Replacement series for a 64-residue minibinder against a MerR-type HTH domain protein

The target is the HTH merR-type domain-containing protein from a Gemmatimonadota bacterium.

Target sequence: MTERLRIGDVAVRSGVTRDAVRFYERSGLLEETGRTTSRHRLYDPSTLERIRLVRQLQNCGLTIGDIKEVIFLREADRPVASKRLNEILRQRLEFLEERIAGMESCRSRLIDLLREVAAARSAGYNVLEDLRDVPLAPAFRFGQRGKEP

Starting design, the first current lead: MLTERERKIAEATEITTRANYPSYAPSPGPTEEEREFVEDISSFLATMSDEQLQELLEDFKRDD

Here is the predicted structure of the unmutated complex.
């Protein structure tokens, strides 16, 4: 039994807007078989899984172009396509791991700052006044390591 | 001084961005994630033909 979905049903069940569905369709991210007439857009239920995949990949930071390539390569299911797909995903993973490490470093510095504030408060320092006058321990100074450029 | 094509890309970019980020607002300004999305969408739409862009914009106006 083949159920056909209207755009409103697709949007609600996928948790996206109708305009997002329209964009995905025109961008070539949805299967062409989800469209039967120009007057009434009907979508196959498999469209729901495709949109979920697209959203997951977007959340991982892949561009629309990357997502199209990933989907194309995954559906090709050939040894050459598998190697290329692995390369794309590994490069994205490496990028995400570097961002995660940076976020963890920032979190750790904030935790350390909160501890220094608590220690200053226990020693009678005022946090607002301390911003100008509190001597910083060498290990606490934000500029020692340089978090970025 | 935008060309007609550039105006269409900007319009479609804004509609698509709001479709994906309902709280998107120019003021106080987009988040970093929203800014990256806007750049991605704008670049992608720039690869479309004028006909494809017009069809997308017409789809956004449909009430189906």
């Amino acid at each position: 039994m083949t159920e056909r979905l209207r755009i409103g049903d697709v949007a609600v069940r996928s948790g996206v807007t109708r305009d997002a569905v329209r964009f995905y369709e025109r961008s070539g991210l949805l299967e062409e078989t989800g469209r039967t007439t120009s007057r009434h857009r009907l979508y196959d239920p498999s469209t729901l899984e495709r949109i979920r995949l697209v959203r997951q990949l977007q959340n991982c930071g892949l561009t629309i172009g990357d997502i199209k390539e990933v989907i194309f390569l995954r559906e090709a299911d050939r040894p050459v396509a598998s190697k290329r797909l692995n390369e794309i995903l590994r490069q994205r993973l490496e990028f995400l791991e570097e961002r995660i490490a940076g976020m963890e470093s920032c979190r750790s510095r904030l935790i350390d700052l909160l501890r220094e504030v608590a220690a200053a408060r226990s020693a009678g320092y005022n946090v607002l006044e301390d911003l100008r006058d509190v001597p910083l321990a060498p290990a606490f100074r934000f500029g020692q390591r340089g978090k970025e450029p | 001084m935008l060309t007609e094509r550039e105006r269409k890309i900007a319009e479609a970019t804004e509609i698509t961005t709001r479709a994906n980020y309902p709280s998107y607002a120019p003021s106080p300004g987009p988040t970093e994630e929203e800014r990256e999305f806007v750049e991605d969408i704008s670049s992608f739409l720039a690869t479309m033909s004028d006909e494809q862009l017009q069809e997308l914009l017409e789809d956004f106006k449909r009430d189906d």

All structures and all effects on binding described here are predicted by computation; none has been measured.

1. Step 1 tests p.Phe37Glu. After this replacement, the binder is predicted to hold on to the target about as tightly as the current lead does. Residue 37 lies in the binder's second helix, where Phe37 makes only slight contact with target Gln58; Glu37 makes no lasting contact. Nearby, binder Asn20 adds a hydrogen bond to target Gln58 and one from its backbone to target Arg55, while binder Ile41 loses its contacts with target Phe23 and Ile64. These gains and losses may roughly cancel. The lead keeps Phe37.

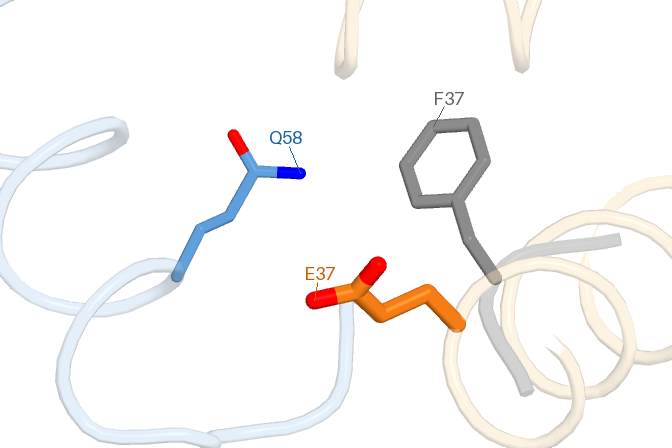
Close-up of p.Phe37Glu, with the old side chain in gray, the new one in orange and target Gln58 in blue. Only one of the repeated predictions is pictured each time, with dashes for its possible hydrogen bonds; only those that persist from model to model count as bonds in the text.

2. Step 2 tests p.Glu14Phe. Taken alone, this variant may well bind the target far less tightly than the current lead, according to the prediction. Glu14 sits in the first helix and has no lasting contact with the target, so no lost interaction accounts for the result. With Phe14, the model no longer places the binder reliably, and no new contacts can be read. The contacts therefore leave the size of the effect unexplained. Glu14 stays in the lead.

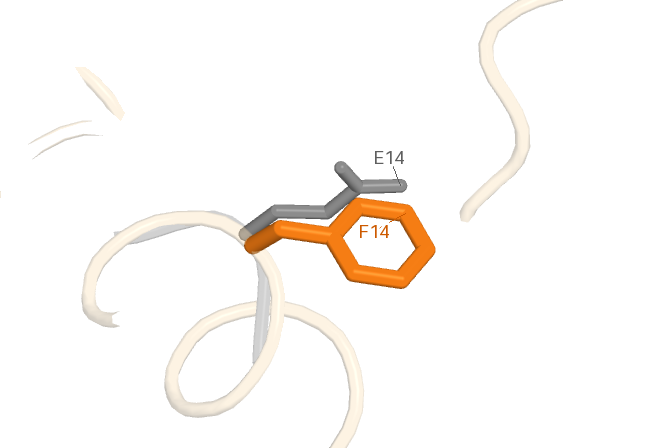
Close-up of p.Glu14Phe, with no target residue close enough to be drawn.

3. Step 3 tests p.Leu45His. Introduce it and what you get is a predicted decline in binding. Leu45, in the second helix, only grazes target Phe23, whereas His45 sits more firmly against that ring. Binder Asp59 also gains contact with target Arg26, but the backbone of binder Asp64 gives up its hydrogen bond to target Arg18. Closer contact at residue 45 thus does not bring tighter predicted binding; the polar histidine may simply suit this nonpolar neighbor less well than leucine. Leu45 is retained.

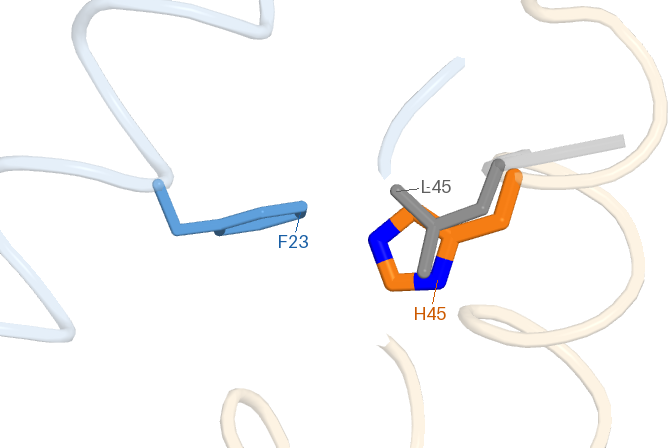
Close-up of p.Leu45His beside target Phe23.

4. Step 4 tests p.Ile41Asn. The binder is altered by this replacement, and its grip on the target is predicted to be loosened. Ile41, in the second helix, rests against target Phe23 and Ile64, two nonpolar side chains. Asn41 keeps only a loose touch with each. A likely reason is polarity: the amide of asparagine is a poor partner for a nonpolar patch that isoleucine can cover. The lead keeps Ile41.

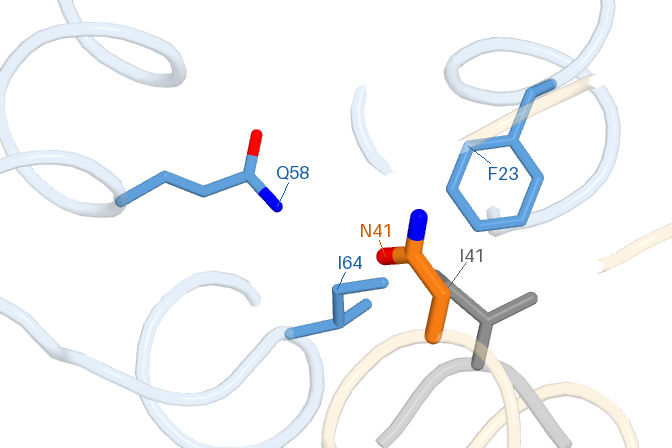
Close-up of p.Ile41Asn with target Phe23, Gln58 and Ile64.

5. Step 5 tests p.Phe44Trp. After this replacement, the binder is predicted to hold on to the target more tightly than the current lead does. Phe44, in the second helix, lies against target Phe23, Ser27, Ile64 and Lys68. Trp44 keeps all four contacts, reaches target Gly65 as well, and forms a hydrogen bond to target Ser27. Binder Leu45 also settles against target Phe23. The larger aromatic side chain, which can also hydrogen-bond, probably suits this mixed surface better than phenylalanine. Trp44 is carried forward, and the design containing it becomes the current lead.

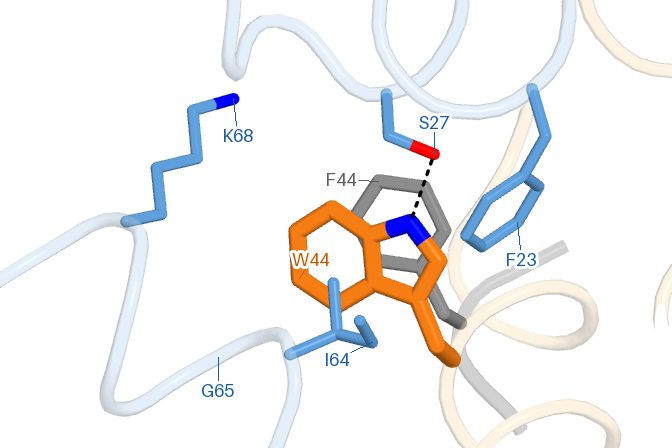
Close-up of p.Phe44Trp with target Phe23, Ser27, Ile64, Gly65 and Lys68.

6. Step 6 tests p.Glu32Ile. Taken alone, this variant may well bind the target as tightly as the current lead, as far as the model can tell. Glu32 lies in the second helix and makes only slight contact with target Arg99; Ile32 does much the same. Binder Met48 loses its contact with target Arg26, at no visible cost. The negative charge at residue 32 probably matters little because its contact with the arginine is so loose. Glu32 stays in the lead.

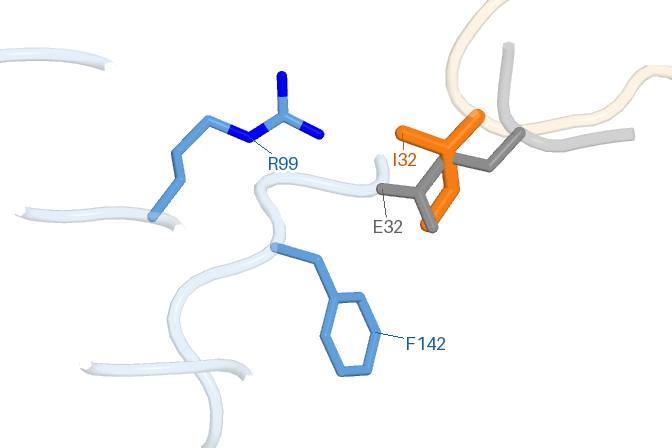
Close-up of p.Glu32Ile with target Arg99 and Phe142.

7. Step 7 tests p.Ala19Leu/p.Arg35Tyr/p.Leu56Phe/p.Phe60His. Introduce the four together and what you get is a large predicted decline in binding. In the lead, Ala19 of the first helix touches target Asp19 and Ala20. In the third helix, Leu56 lies against target Phe23 and Arg26, and Phe60 against target Asp19 and Arg22. Arg35, in the second helix, has no lasting contact. The model cannot place the variant dependably, so its new contacts are unknown, and the loss cannot be assigned to any one replacement. None is kept.

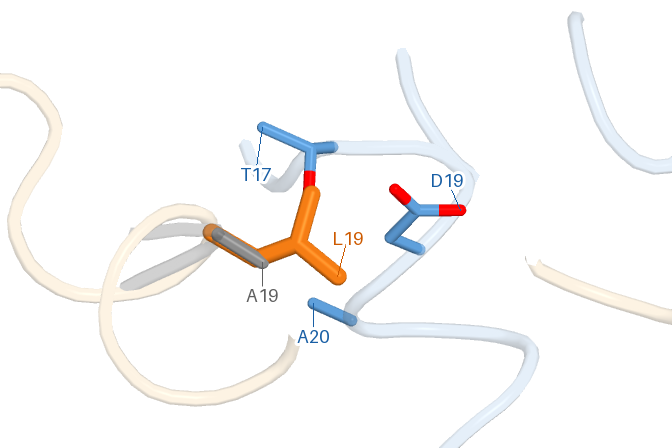
Close-up of p.Ala19Leu, laid onto the earlier design's pose, with target Thr17, Asp19 and Ala20.

8. Step 8 tests p.Trp44His. The binder is altered by this replacement, and its grip on the target is predicted to be loosened. His44 still lies against target Phe23, Ser27 and Ile64 and still hydrogen-bonds to Ser27, but it no longer reaches target Gly65 or Lys68. The smaller ring probably covers less of the target than tryptophan does. The lead keeps Trp44.

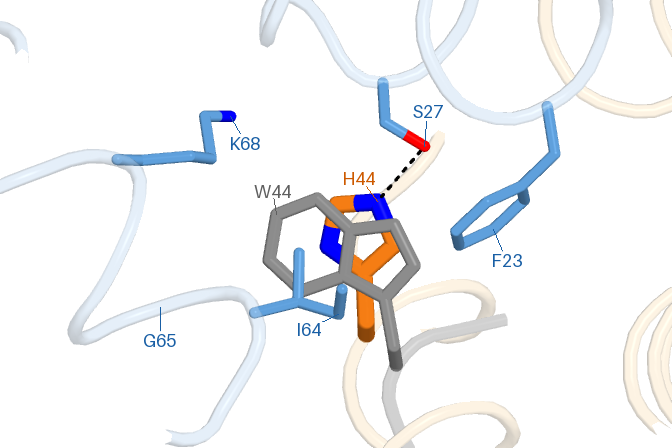
Close-up of p.Trp44His with target Phe23, Ser27, Ile64, Gly65 and Lys68.

9. Step 9 tests p.Arg62Ser. After this replacement, the binder is predicted to hold on to the target about as tightly as the current lead does. Arg62 is in the loop after the third helix. Its backbone hydrogen-bonds to target Arg22, while its positive side chain lies close to target Arg41, which carries the same charge. Ser62 only brushes Arg22. Binder Asp64 loses its salt bridge with Arg22 but gains a backbone hydrogen bond to that residue, along with a hydrogen bond to and contact with target His40. Relief from the like charges may offset what is lost. Arg62 is retained.

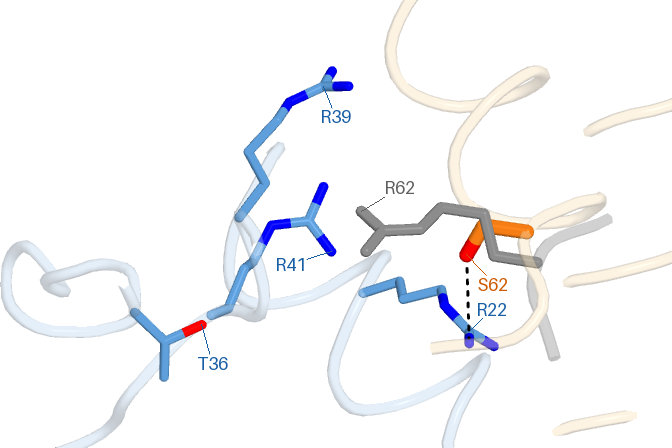
Close-up of p.Arg62Ser with target Arg22, Thr36, Arg39 and Arg41.

10. Step 10 tests p.Asp59Asn. Taken alone, this variant may well bind the target far less tightly than the current lead, by the model's estimate. Asp59, in the third helix, forms salt bridges with target Arg26 and Arg41; it also touches target Arg22 and hydrogen-bonds to it through its own backbone. Asparagine is nearly the same size but carries no charge, so it cannot form those salt bridges. That loss probably explains much of the effect, although the variant has no dependable pose from which to confirm it. Asp59 stays in the lead.

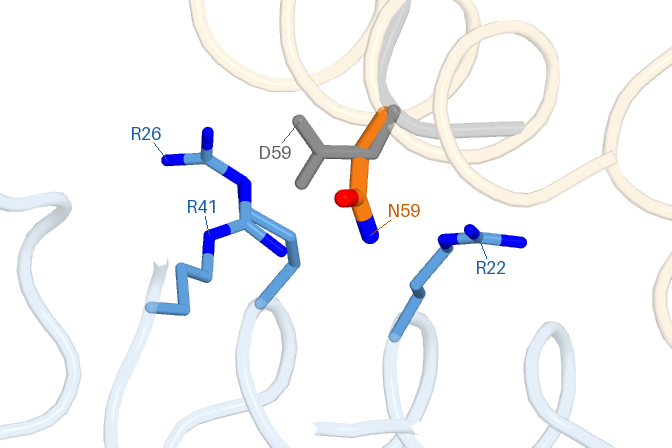
Close-up of p.Asp59Asn, laid onto the earlier design's pose, with target Arg22, Arg26 and Arg41.

11. Step 11 tests p.Phe37Ile. Introduce it and what you get is no predicted shift in binding. The slight contact between Phe37 and target Gln58 disappears, and Ile37 makes no lasting contact. Binder Asn20 gains hydrogen bonds to target Tyr24 and Gln58, plus one from its backbone to target Arg55. Binder Ile41 again loses its contacts with target Phe23 and Ile64. As in step 1, the changes may balance. The lead keeps Phe37.

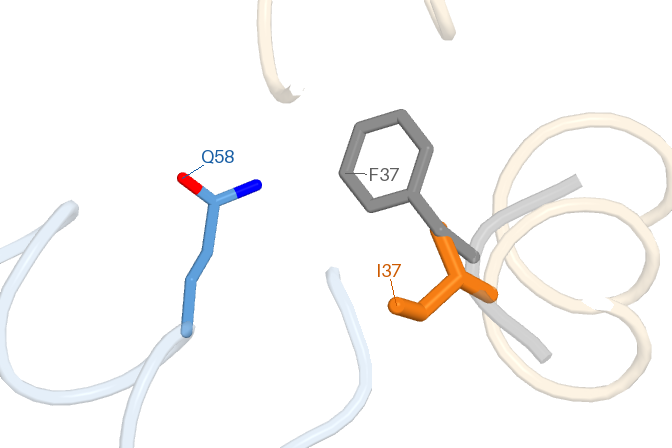
Close-up of p.Phe37Ile with target Gln58.

12. Step 12 tests p.Glu32Gln/p.Phe60Ile/p.Asp63Ser/p.Asp64Tyr. The binder is altered by all four at once, and its grip on the target is predicted to be greatly loosened. In the lead, Glu32 only grazes target Arg99, Phe60 lies against target Asp19 and Arg22, and loop residue Asp63 makes no lasting contact. Asp64, also in the loop, forms a salt bridge with target Arg22 and a backbone hydrogen bond to target Arg18. Tyr64 lacks the charge for that salt bridge, which may contribute, but no single replacement can be blamed, and the model offers no reliable pose. None is kept.

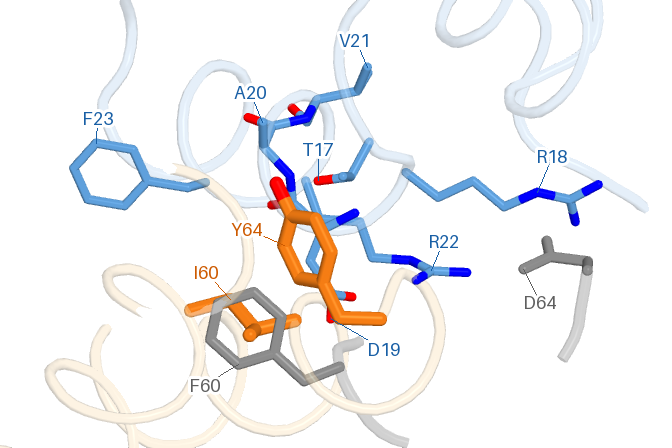
Close-up of p.Asp64Tyr and p.Phe60Ile, laid onto the earlier design's pose, with target residues including Arg18, Asp19 and Arg22.

13. Step 13 tests p.Asp40Glu/p.Glu55Ala/p.Leu56Lys/p.Phe60Met. After these replacements, the binder is predicted to hold on to the target much more loosely than the current lead does. Asp40, in the second helix, touches target Thr63 and hydrogen-bonds to the backbone of target Ile64. In the third helix, Glu55 forms a salt bridge with target Arg26, Leu56 lies against Phe23 and Arg26, and Phe60 meets Asp19 and Arg22. Lys56 would bring a positive charge toward Arg26, a plausible part of the problem. The four effects remain unseparated, and the variant's pose is unreliable. None is kept.

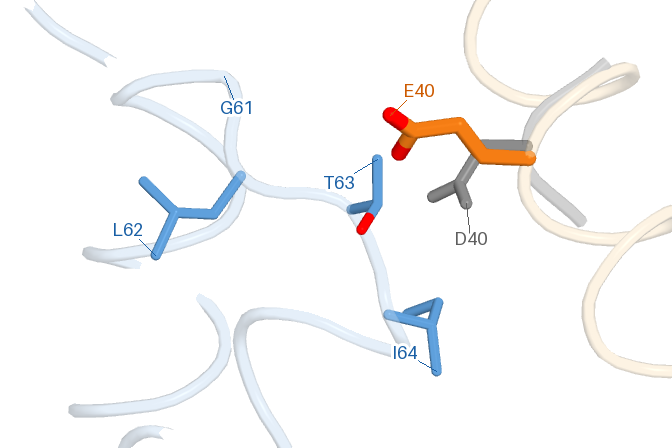
Close-up of p.Asp40Glu, laid onto the earlier design's pose, with target Gly61, Leu62, Thr63 and Ile64.

14. Step 14 tests p.Ala19Gln/p.Glu55Pro/p.Asp59Gln/p.Phe60Trp. Taken together, they give a variant that may well bind the target far less tightly than the current lead, in the model's view. Ala19 touches target Asp19 and Ala20, Glu55 and Asp59 pair with target arginines, and Phe60 lies against Asp19 and Arg22. Gln59, like Asn59 in step 10, has no charge to offer Arg26 and Arg41, which probably contributes. The shares of the other three cannot be told apart, and no trustworthy pose is available. None is kept.

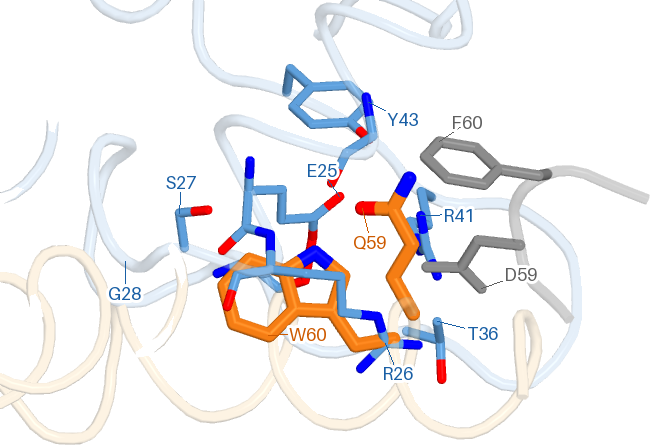
Close-up of p.Asp59Gln and p.Phe60Trp, laid onto the earlier design's pose, with target residues including Arg22, Arg26 and Arg41.

15. Step 15 tests p.Thr16Phe. Introduce it and what you get is a large predicted decline in binding. Thr16, in the first helix, lies against target Phe23. Phenylalanine might seem a natural partner for that ring, but it is much bulkier than threonine and may not fit the space available. The model gives no dependable position for the variant, so this remains an inference. Thr16 stays in the lead.

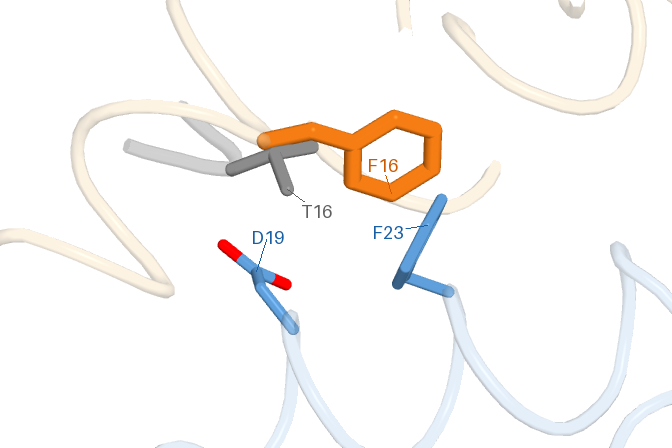
Close-up of p.Thr16Phe with target Asp19 and Phe23.

16. Step 16 tests p.Phe37Glu again, now alongside Trp44. The binder is altered by this replacement, and its grip on the target is predicted to be tightened. Glu37 itself makes no lasting contact. Binder Asn20 gains hydrogen bonds to target Tyr24 and Gln58 and a backbone hydrogen bond to target Arg55, while Ile41 loses its contacts with Phe23 and Ile64. Ile37 brings the same changes in step 11 without a predicted benefit, so the contacts do not explain the difference. Glu37 is carried forward with Trp44 as the new current lead.

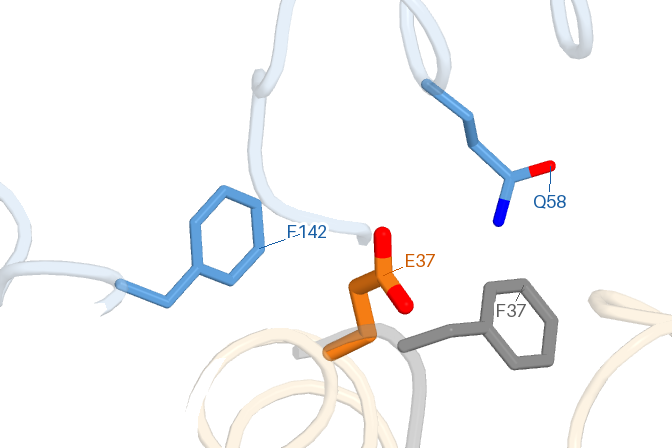
Close-up of p.Phe37Glu with target Gln58 and Phe142.

17. Step 17 tests p.Trp44His again, now alongside Glu37. After this replacement, the binder is predicted to hold on to the target much more loosely than the current lead does. As in step 8, His44 keeps target Phe23, Ser27 and Ile64, including the hydrogen bond to Ser27, but loses Gly65 and Lys68. Binder Asn20 also loses its hydrogen bond to target Gln58, while binder Asp40 gains contact with Ile64. The smaller reach of histidine is again a likely factor. The lead keeps Trp44.

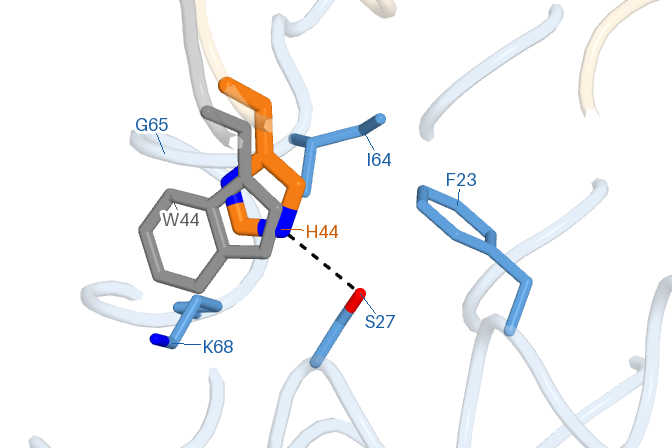
Close-up of p.Trp44His with target Phe23, Ser27, Ile64, Gly65 and Lys68.

18. Step 18 tests p.Asn20Phe/p.Ala25Gly/p.Gly29Glu/p.Trp44His. Taken together, they give a variant that may well bind the target more tightly than the current lead, the model suggests. Phe20, in the first helix, gives up the hydrogen bonds of Asn20 to target Tyr24, Arg55 and Gln58 and instead lies against Ala20, Phe23, Tyr24 and Arg55. Loop residues 25 and 29 make no lasting contact before or after. His44 again loses Gly65 and Lys68. Elsewhere, binder Glu37 now forms a salt bridge with Arg55 and a hydrogen bond to Gln58, and Ile41 regains Phe23. The new aromatic contacts of Phe20 may help, but the four effects are not separated. All four are carried forward.

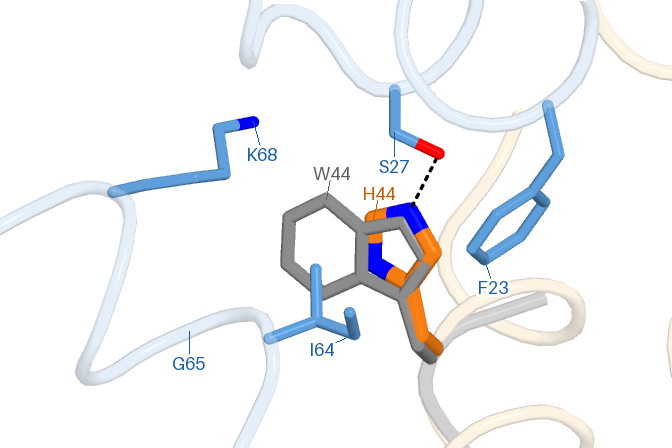
Close-up of p.Trp44His with target Phe23, Ser27, Ile64, Gly65 and Lys68.

The design from step 18 is the overall best. It differs from the starting design by Phe20, Gly25, Glu29, Glu37 and His44, and is predicted to bind far more tightly.

Final design: MLTERERKIAEATEITTRAFYPSYGPSPEPTEEEREEVEDISSHLATMSDEQLQELLEDFKRDD

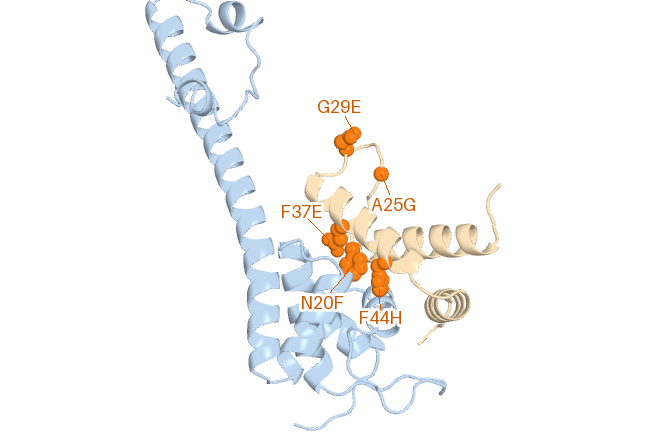
The whole final complex, with the target in pale blue, the binder in pale orange and the side chains that differ from the start as orange spheres.

What this target wants from a binder

The predictions favor a negative charge facing the target's arginines. Asp59 is the clearest case: losing its charge alone is predicted to be very costly. Glu55 and Asp64 also pair with arginines, but they are replaced only in groups, so their separate worth is unknown.

Around target Phe23 and Ile64, the predictions favor nonpolar side chains at binder residues 41 and 45; asparagine at 41 and histidine at 45 both weaken the predicted binding. Size matters as well: residue 16 is better left as threonine than filled with phenylalanine. Leu56 and Phe60 touch the target in the final design, but their replacements always come in groups, so keeping them is the cautious choice rather than a proven need.

Residue 44 favors a broad aromatic side chain. Tryptophan is predicted to beat phenylalanine, and histidine alone is predicted to be worse than tryptophan in both tests. Histidine does sit in the final design, but only alongside three other replacements, so it should not be taken as an improvement in itself. Phe20 is a promising partner for Phe23, Tyr24 and Arg55, with the same reservation.

Residue 37 depends on its surroundings: glutamate is neutral beside Phe44 and favorable beside Trp44, and in the final design it pairs with Arg55. Residues 32 and 62 tolerate the single replacements tried. Distance from the target is no guarantee of freedom, however, since phenylalanine at residue 14 is predicted to be very harmful despite the lack of contact there.